Biochemist: This site mixes exposed hydrophobic side chains with charges of both signs, so a binder has to cover the greasy parts without stranding a charge. The target is a DUF465 domain-containing protein from Nitrosopumilaceae, and the design is an 87-residue minibinder.

Target sequence: MVLTDKTIEDILNYLDQSITKLAKDTMNSSEFHMDEVALQEFLFTQYDIRLDNLLQSKDSNIHHLESNMKNKIIQKKQKLLEEILKEYKI

Starting binder: QKEESEEERRRRIRRMLRGMREILMRILKQTIEDVRYILKLGEEEDYSEEEIREFYERKLKNMVRNFEEDVRILKRIFKRELEEEEQ

Predicted structure:
Amino acid sequence: MVLTDKTIEDILNYLDQSITKLAKDTMNSSEFHMDEVALQEFLFTQYDIRLDNLLQSKDSNIHHLESNMKNKIIQKKQKLLEEILKEYKI
Amino acid sequence: QKEESEEERRRRIRRMLRGMREILMRILKQTIEDVRYILKLGEEEDYSEEEIREFYERKLKNMVRNFEEDVRILKRIFKRELEEEEQ
Repeated sequence: MVLTDKTIEDILNYLDQSITKLAKDTMNSSEFHMDEVALQEFLFTQYDIRLDNLLQSKDSNIHHLESNMKNKIIQKKQKLLEEILKEYKI
Repeated sequence: QKEESEEERRRRIRRMLRGMREILMRILKQTIEDVRYILKLGEEEDYSEEEIREFYERKLKNMVRNFEEDVRILKRIFKRELEEEEQ
């Protein structure tokens, strides 16, 4: 399988939605509350795990991607988590 | 008051464990959705039955490994939460 920029972008958009939903479900749990640091650690780990799984499904991983795409992924991950954590504080 | 606190503490721990279970179940659901998404994304590509079977086998193996890591992370967070409340 060959990864195109479009396929990678589709995966990243899906991941944004998936992680956002997981974060909302986690934040709405009344019985197990994570503080901001724990939540950030959990979501970063989930993002990395899920991204690796999705890339392996296309016989790739983040280390095989070109540098501009790696940087795009890093920036997208950071932006998503900042947006999620900002909503958590509210 | 403090002896009553012990039974209340046990009930609180049980509630926190149920919450952790809820989060783990959500992680499992999301992992299954990821597999469904990737299979749906691949429907427009001409994969042989063997390629699809190898994909399923690989995803199931990765799902088990990832779930074990998720359990380890949540257990660490749970222990940290308990210790902070006791201080």

Structural biologist: The binder lays two helices across a mostly helical surface. All the structures and outcomes here are computed by structure prediction rather than measured. Each variant is compared with the parent, the best design so far.

Biochemist: What happens with tyrosine 47 to histidine, in the loop between the binder's helices?

Structural biologist: Predicted affinity is about the same, so the parent stays. Tyr47 rests against the target's Met1, while histidine finds no lasting partner. That contact appears dispensable.

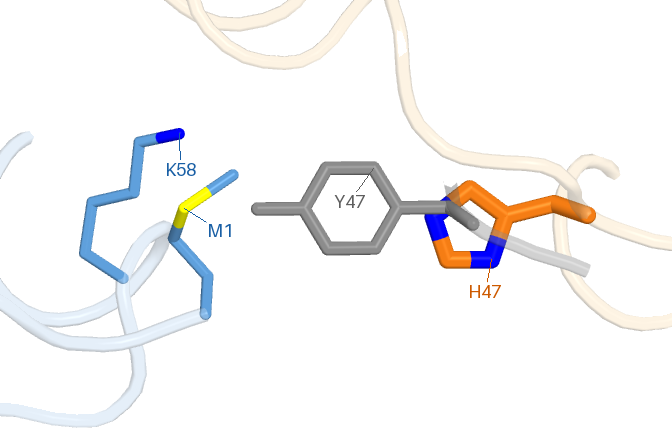
Tyrosine 47 to histidine near target Met1 and Lys58, with the old side chain in gray, the new one in orange and target residues in blue. Each close-up shows one of several predicted models, with close polar atoms joined by dashes; the text counts only contacts that most of the models share.

Biochemist: And asparagine 66 to leucine, in the second helix?

Structural biologist: It comes out level in the prediction and is not kept. Asn66 touches the target's Ile49, and leucine reaches Arg50 as well. A greasier side chain should suit Ile49, but lost contacts elsewhere, including the hydrogen bond from binder Gln30 to target Ser18, may offset any benefit.

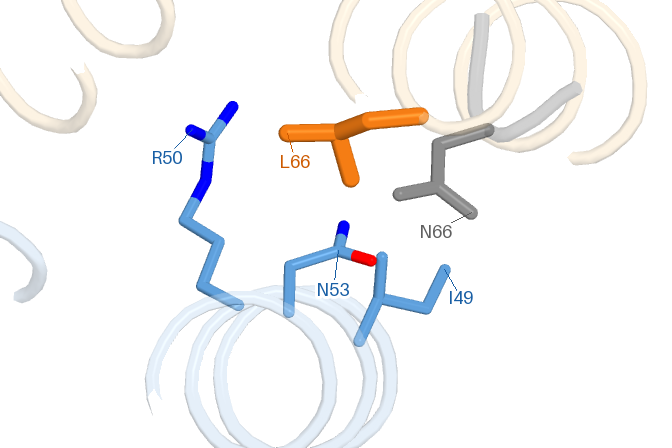
Asparagine 66 to leucine, with target Ile49, Arg50 and Asn53.

Biochemist: Further along that helix, what about isoleucine 73 to alanine?

Structural biologist: Predicted affinity decreases, and isoleucine stays. Ile73 sits against the target's Thr45, which alanine only grazes, and the nearby salt bridge from binder Arg76 to target Glu41 disappears. The position seems to need enough bulk to span the gap between the helices.

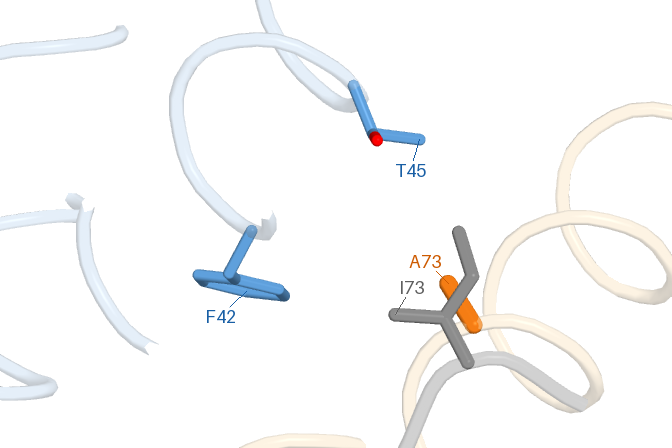
Isoleucine 73 to alanine, with target Phe42 and Thr45.

Biochemist: How does isoleucine 38 to methionine fare, in the first helix?

Structural biologist: The prediction hardly separates it from the parent, which stands. Both side chains lie against the target's Leu54 and Ser57, while contacts elsewhere come and go. Flexible methionine apparently fills the same space without improving the fit.

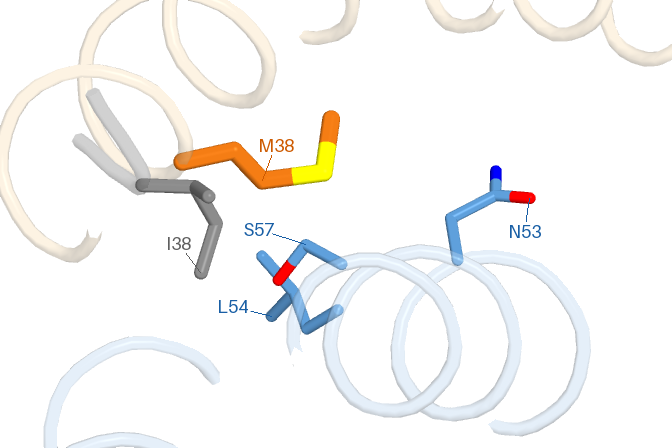
Isoleucine 38 to methionine, with target Asn53, Leu54 and Ser57.

Biochemist: What does the charge reversal of glutamate 33 to arginine do?

Structural biologist: That variant comes out behind in the prediction and is dropped. Glu33 makes a backbone hydrogen bond with the target's Tyr14. Arginine lacks this bond and lies against the target's Lys21, putting like charges together. Repulsion plausibly contributes, though size may matter too.

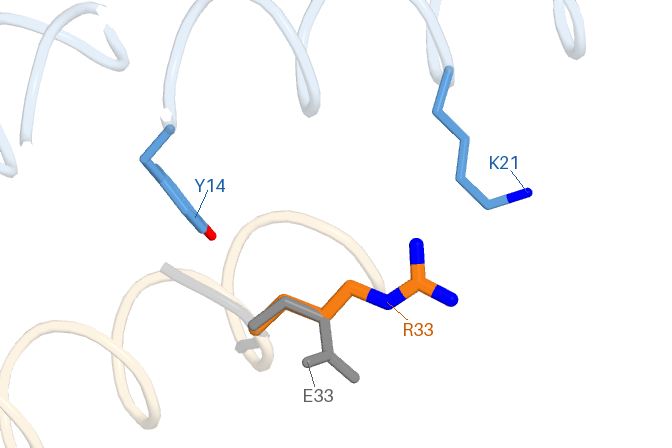
Glutamate 33 to arginine, with target Tyr14 and Lys21.

Biochemist: And phenylalanine 55 to arginine, in the second helix?

Structural biologist: There is no clear change in predicted affinity, so phenylalanine remains. Its ring leans on the target's Ser57, whereas arginine hydrogen bonds to that residue's backbone and forms a salt bridge with target Asp59. Meanwhile, binder Lys59 loses its hydrogen bond to Ser57. It looks like an even exchange along a polar edge.

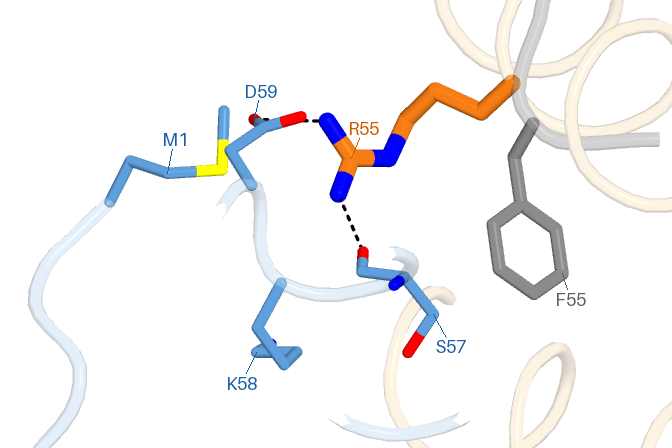
Phenylalanine 55 to arginine, with target Ser57, Lys58 and Asp59.

Biochemist: What about glutamate 33 to tyrosine?

Structural biologist: It comes out behind in the prediction, and glutamate is retained. The complex is too uncertain to say what replaces the backbone bond with target Tyr14. Since tyrosine is neutral, repulsion cannot explain both results at this position. Losing the negative charge near target Lys21, or adding bulk, could fit both.

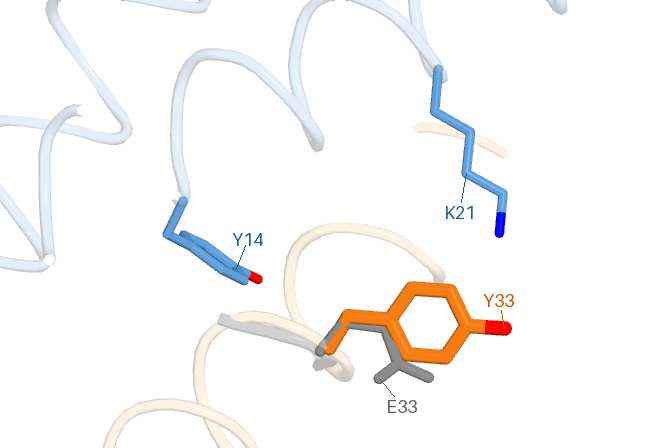
Glutamate 33 to tyrosine, with target Tyr14 and Lys21.

Biochemist: Does arginine 15 to leucine matter, early in the first helix?

Structural biologist: Predicted affinity holds steady, and the parent is unchanged. Arginine and leucine each just brush the target's Glu31. The opposite charges seem too loosely associated for removing one to cost much.

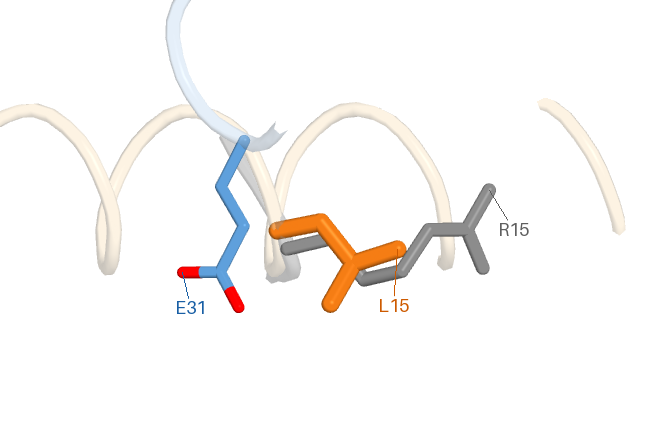
Arginine 15 to leucine, with target Glu31.

Biochemist: What comes of glutamine 30 to aspartate, in the same helix?

Structural biologist: Predicted affinity increases, and this variant becomes the parent. Gln30 hydrogen bonds to the target's Ser18 and meets Arg50 through packing and a backbone hydrogen bond. Aspartate gives up those bonds but stays against Arg50 and forms a salt bridge with it, the likely source of the gain.

The surroundings adjust too. Binder Asp34 loses its own bridge to Arg50 and settles against target Leu54, binder Leu41 reaches target Ile11, and binder Glu33 loses its backbone bond with Tyr14.

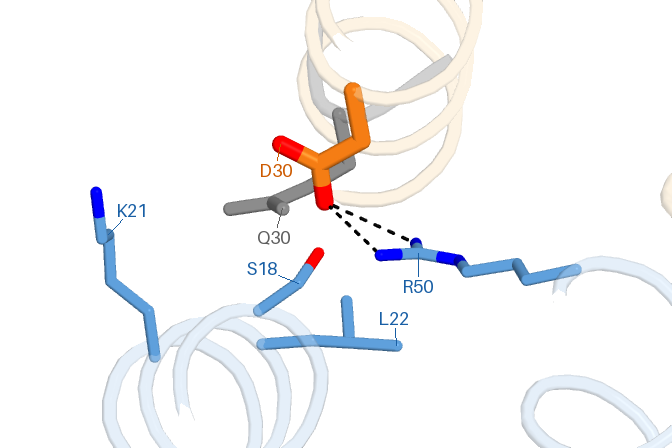
Glutamine 30 to aspartate, with target Ser18, Lys21, Leu22 and Arg50.

Biochemist: With Asp30 in place, what about arginine 80 to tyrosine, late in the second helix?

Structural biologist: Predicted affinity decreases, so arginine stays. Arg80 forms a salt bridge with the target's Glu41, and tyrosine has no stable contact with the target. The missing bridge is a possible cause, but one mutation cannot separate that from the effect of introducing a bulky ring.

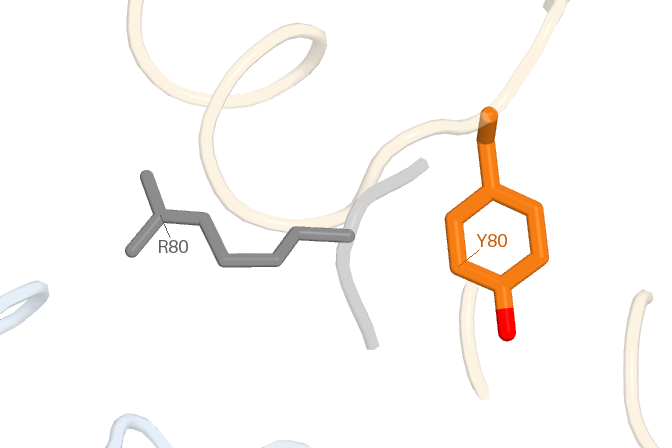
Arginine 80 to tyrosine, with the old binder laid onto the new pose and no target residue near enough to draw.

Biochemist: And isoleucine 38 to leucine?

Structural biologist: This one comes out ahead in the prediction and is carried forward alongside Asp30. In the parent, Ile38 touches the target's Met1 and Leu54, while leucine touches only Leu54. Binder Asp34 regains its bridge to Arg50, and binder Arg26 and Arg58 pick up packing against target Leu22 and Ser57, respectively.

Leucine branches farther from the backbone and favors a helix, so it may seat the binder better. Methionine made no difference in the earlier parent, which hints that shape matters beyond hydrophobicity.

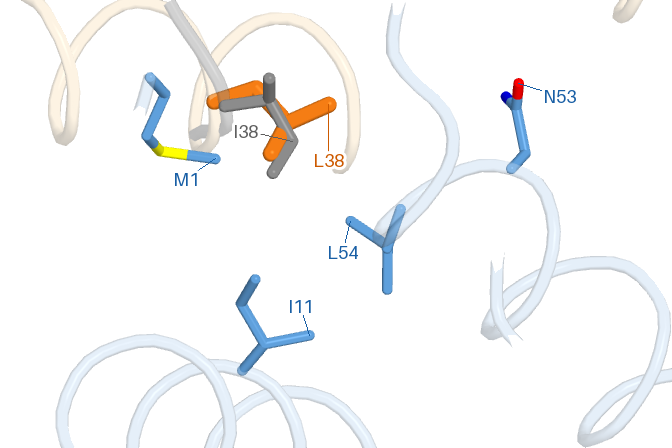
Isoleucine 38 to leucine, with target Met1, Ile11, Asn53 and Leu54.

Biochemist: How does methionine 16 to glutamate compare, in the first helix?

Structural biologist: It ties with the parent in the prediction and is not adopted. Met16 lies against the target's Phe32. Glutamate keeps that contact and adds a hydrogen bond to the backbone of target His33, which may just repay the cost of bringing a charge near the ring.

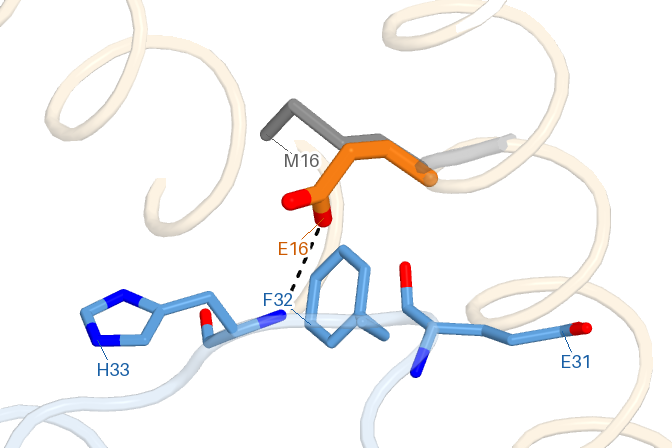
Methionine 16 to glutamate, with target Glu31, Phe32 and His33.

Biochemist: What happens with arginine 80 to glutamine?

Structural biologist: Predicted affinity is essentially unchanged, and the parent stands. Like tyrosine, glutamine loses the bridge to target Glu41 and finds no regular partner. The bridge therefore seems optional, at least in this parent, and the contacts leave tyrosine's penalty unexplained.

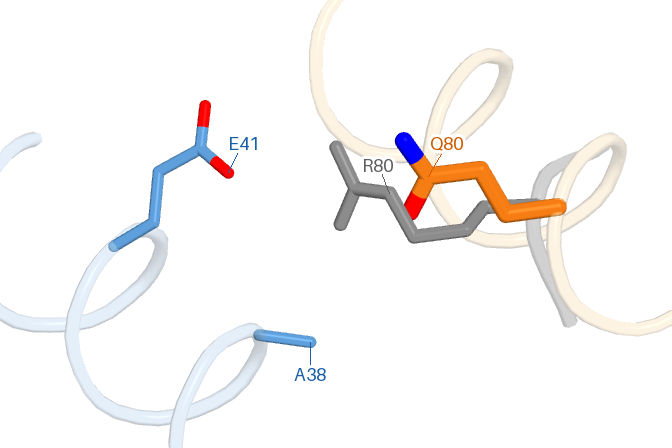
Arginine 80 to glutamine, with target Ala38 and Glu41.

Biochemist: And isoleucine 23 to phenylalanine, in the first helix?

Structural biologist: The variant comes out far behind in the prediction and is discarded. Ile23 nestles against the target's Phe32 and Phe42. With phenylalanine, the binder has no reliable placement, so the new contacts are unknown. My inference is that a large, rigid ring overfills a space suited to a compact aliphatic side chain.

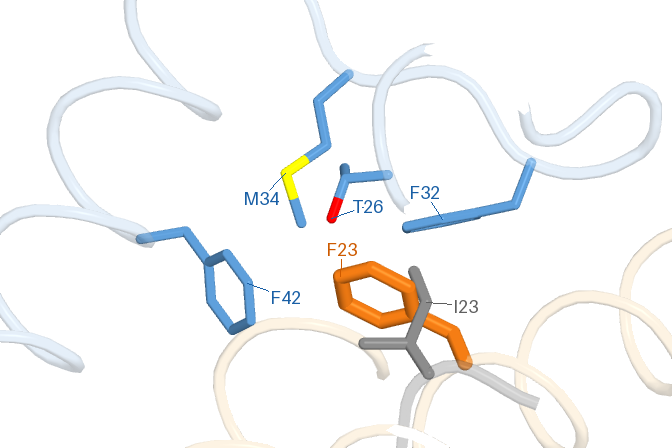
Isoleucine 23 to phenylalanine, with target Thr26, Phe32, Met34 and Phe42.

Biochemist: What about aspartate 34 to serine?

Structural biologist: Predicted affinity decreases sharply, and aspartate is kept. Asp34 hydrogen bonds to the target's Tyr14, packs against Tyr14 and Leu54, and pairs with Arg50. Serine retains just the backbone bond and packing with Tyr14. Binder Tyr37 and Leu41 also lose touch with target Ile11.

New contacts, including a bridge from binder Glu33 to target Lys21, do not make up for this. Serine probably lacks both the reach and the charge to link Tyr14 with Arg50.

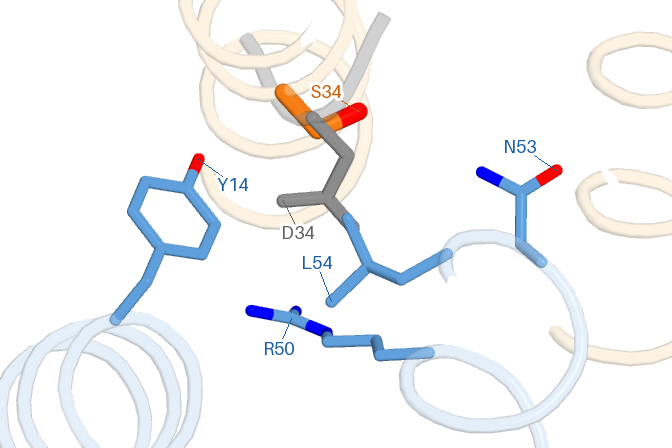
Aspartate 34 to serine, with target Tyr14, Arg50, Asn53 and Leu54.

Biochemist: What does glutamate 50 to alanine do, near the start of the binder's second helix?

Structural biologist: The prediction shows no real difference, so the parent remains. Neither side chain makes a sustained contact with the target, as expected for a position outside the interface.

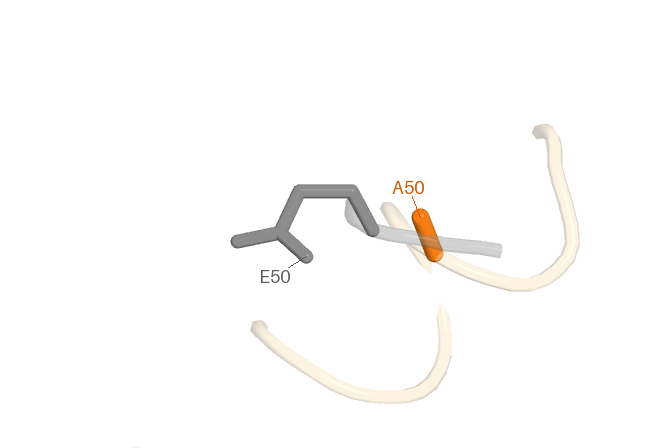
Glutamate 50 to alanine, with no target residue near enough to draw.

Biochemist: And arginine 15 to serine?

Structural biologist: Predicted affinity stays where it is, and so does the parent. Serine, like arginine, only skims target Glu31. Together with the leucine variant, this suggests little preference for size or charge here.

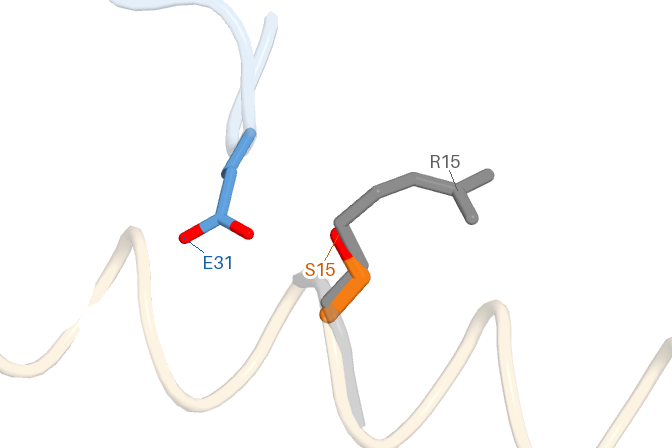
Arginine 15 to serine, with target Glu31.

Biochemist: How about arginine 26 to lysine, in the first helix?

Structural biologist: The two are about even in the prediction, and arginine stays. Arg26 packs against the target's Leu22 and Asp25 and forms a salt bridge with Asp25, but sits near the like charge of Lys21. Lysine keeps only the packing with Asp25, and binder Asp34 loses its bridge to Arg50. Relief from repulsion may balance the lost attractions.

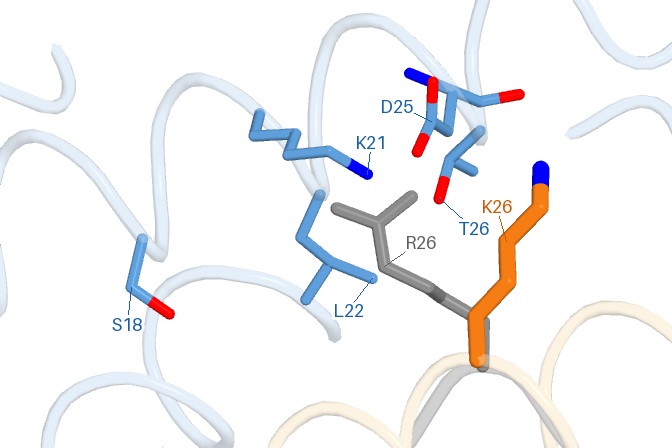
Arginine 26 to lysine, with target Lys21, Leu22 and Asp25.

Biochemist: Which design is best overall?

Structural biologist: The one carrying glutamine 30 to aspartate and isoleucine 38 to leucine. It comes out far ahead of the starting design in the prediction, with a confidently modelled interface.

Final binder: QKEESEEERRRRIRRMLRGMREILMRILKDTIEDVRYLLKLGEEEDYSEEEIREFYERKLKNMVRNFEEDVRILKRIFKRELEEEEQ

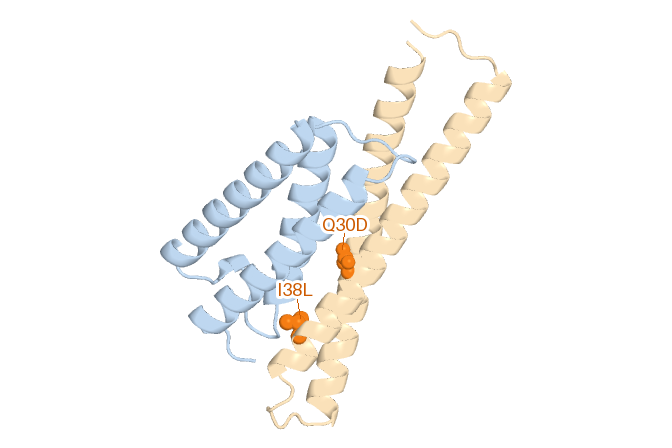
The whole final complex, with the target in pale blue, the binder in pale orange and the side chains that differ from the start as orange spheres.

Biochemist: So what does this target want from a binder?

Structural biologist: The predictions favor aspartates at binder positions 30 and 34, both pairing with target Arg50, with Asp34 also holding Tyr14. Nearby, they favor leucine at 38 against target Leu54, and glutamate over arginine or tyrosine at 33.

They also favor well-fitted hydrophobic packing, with binder Ile23 against target Phe32 and Phe42, and binder Ile73 against Thr45. Binder Ile27, Leu74, Ile77 and Phe78 help cover the same aromatic patch, although no variant tests them. Binder positions 15, 16, 26, 47, 50, 55 and 66 tolerate the replacements tried, and extra contacts there bring no predicted gain.

The changes to avoid, according to the predictions, are above all phenylalanine at 23 and serine at 34, followed by alanine at 73, arginine or tyrosine at 33, and tyrosine at 80. The preferred binder sets short acidic side chains around the target's Arg50 and closely sized aliphatic ones against its hydrophobic surfaces.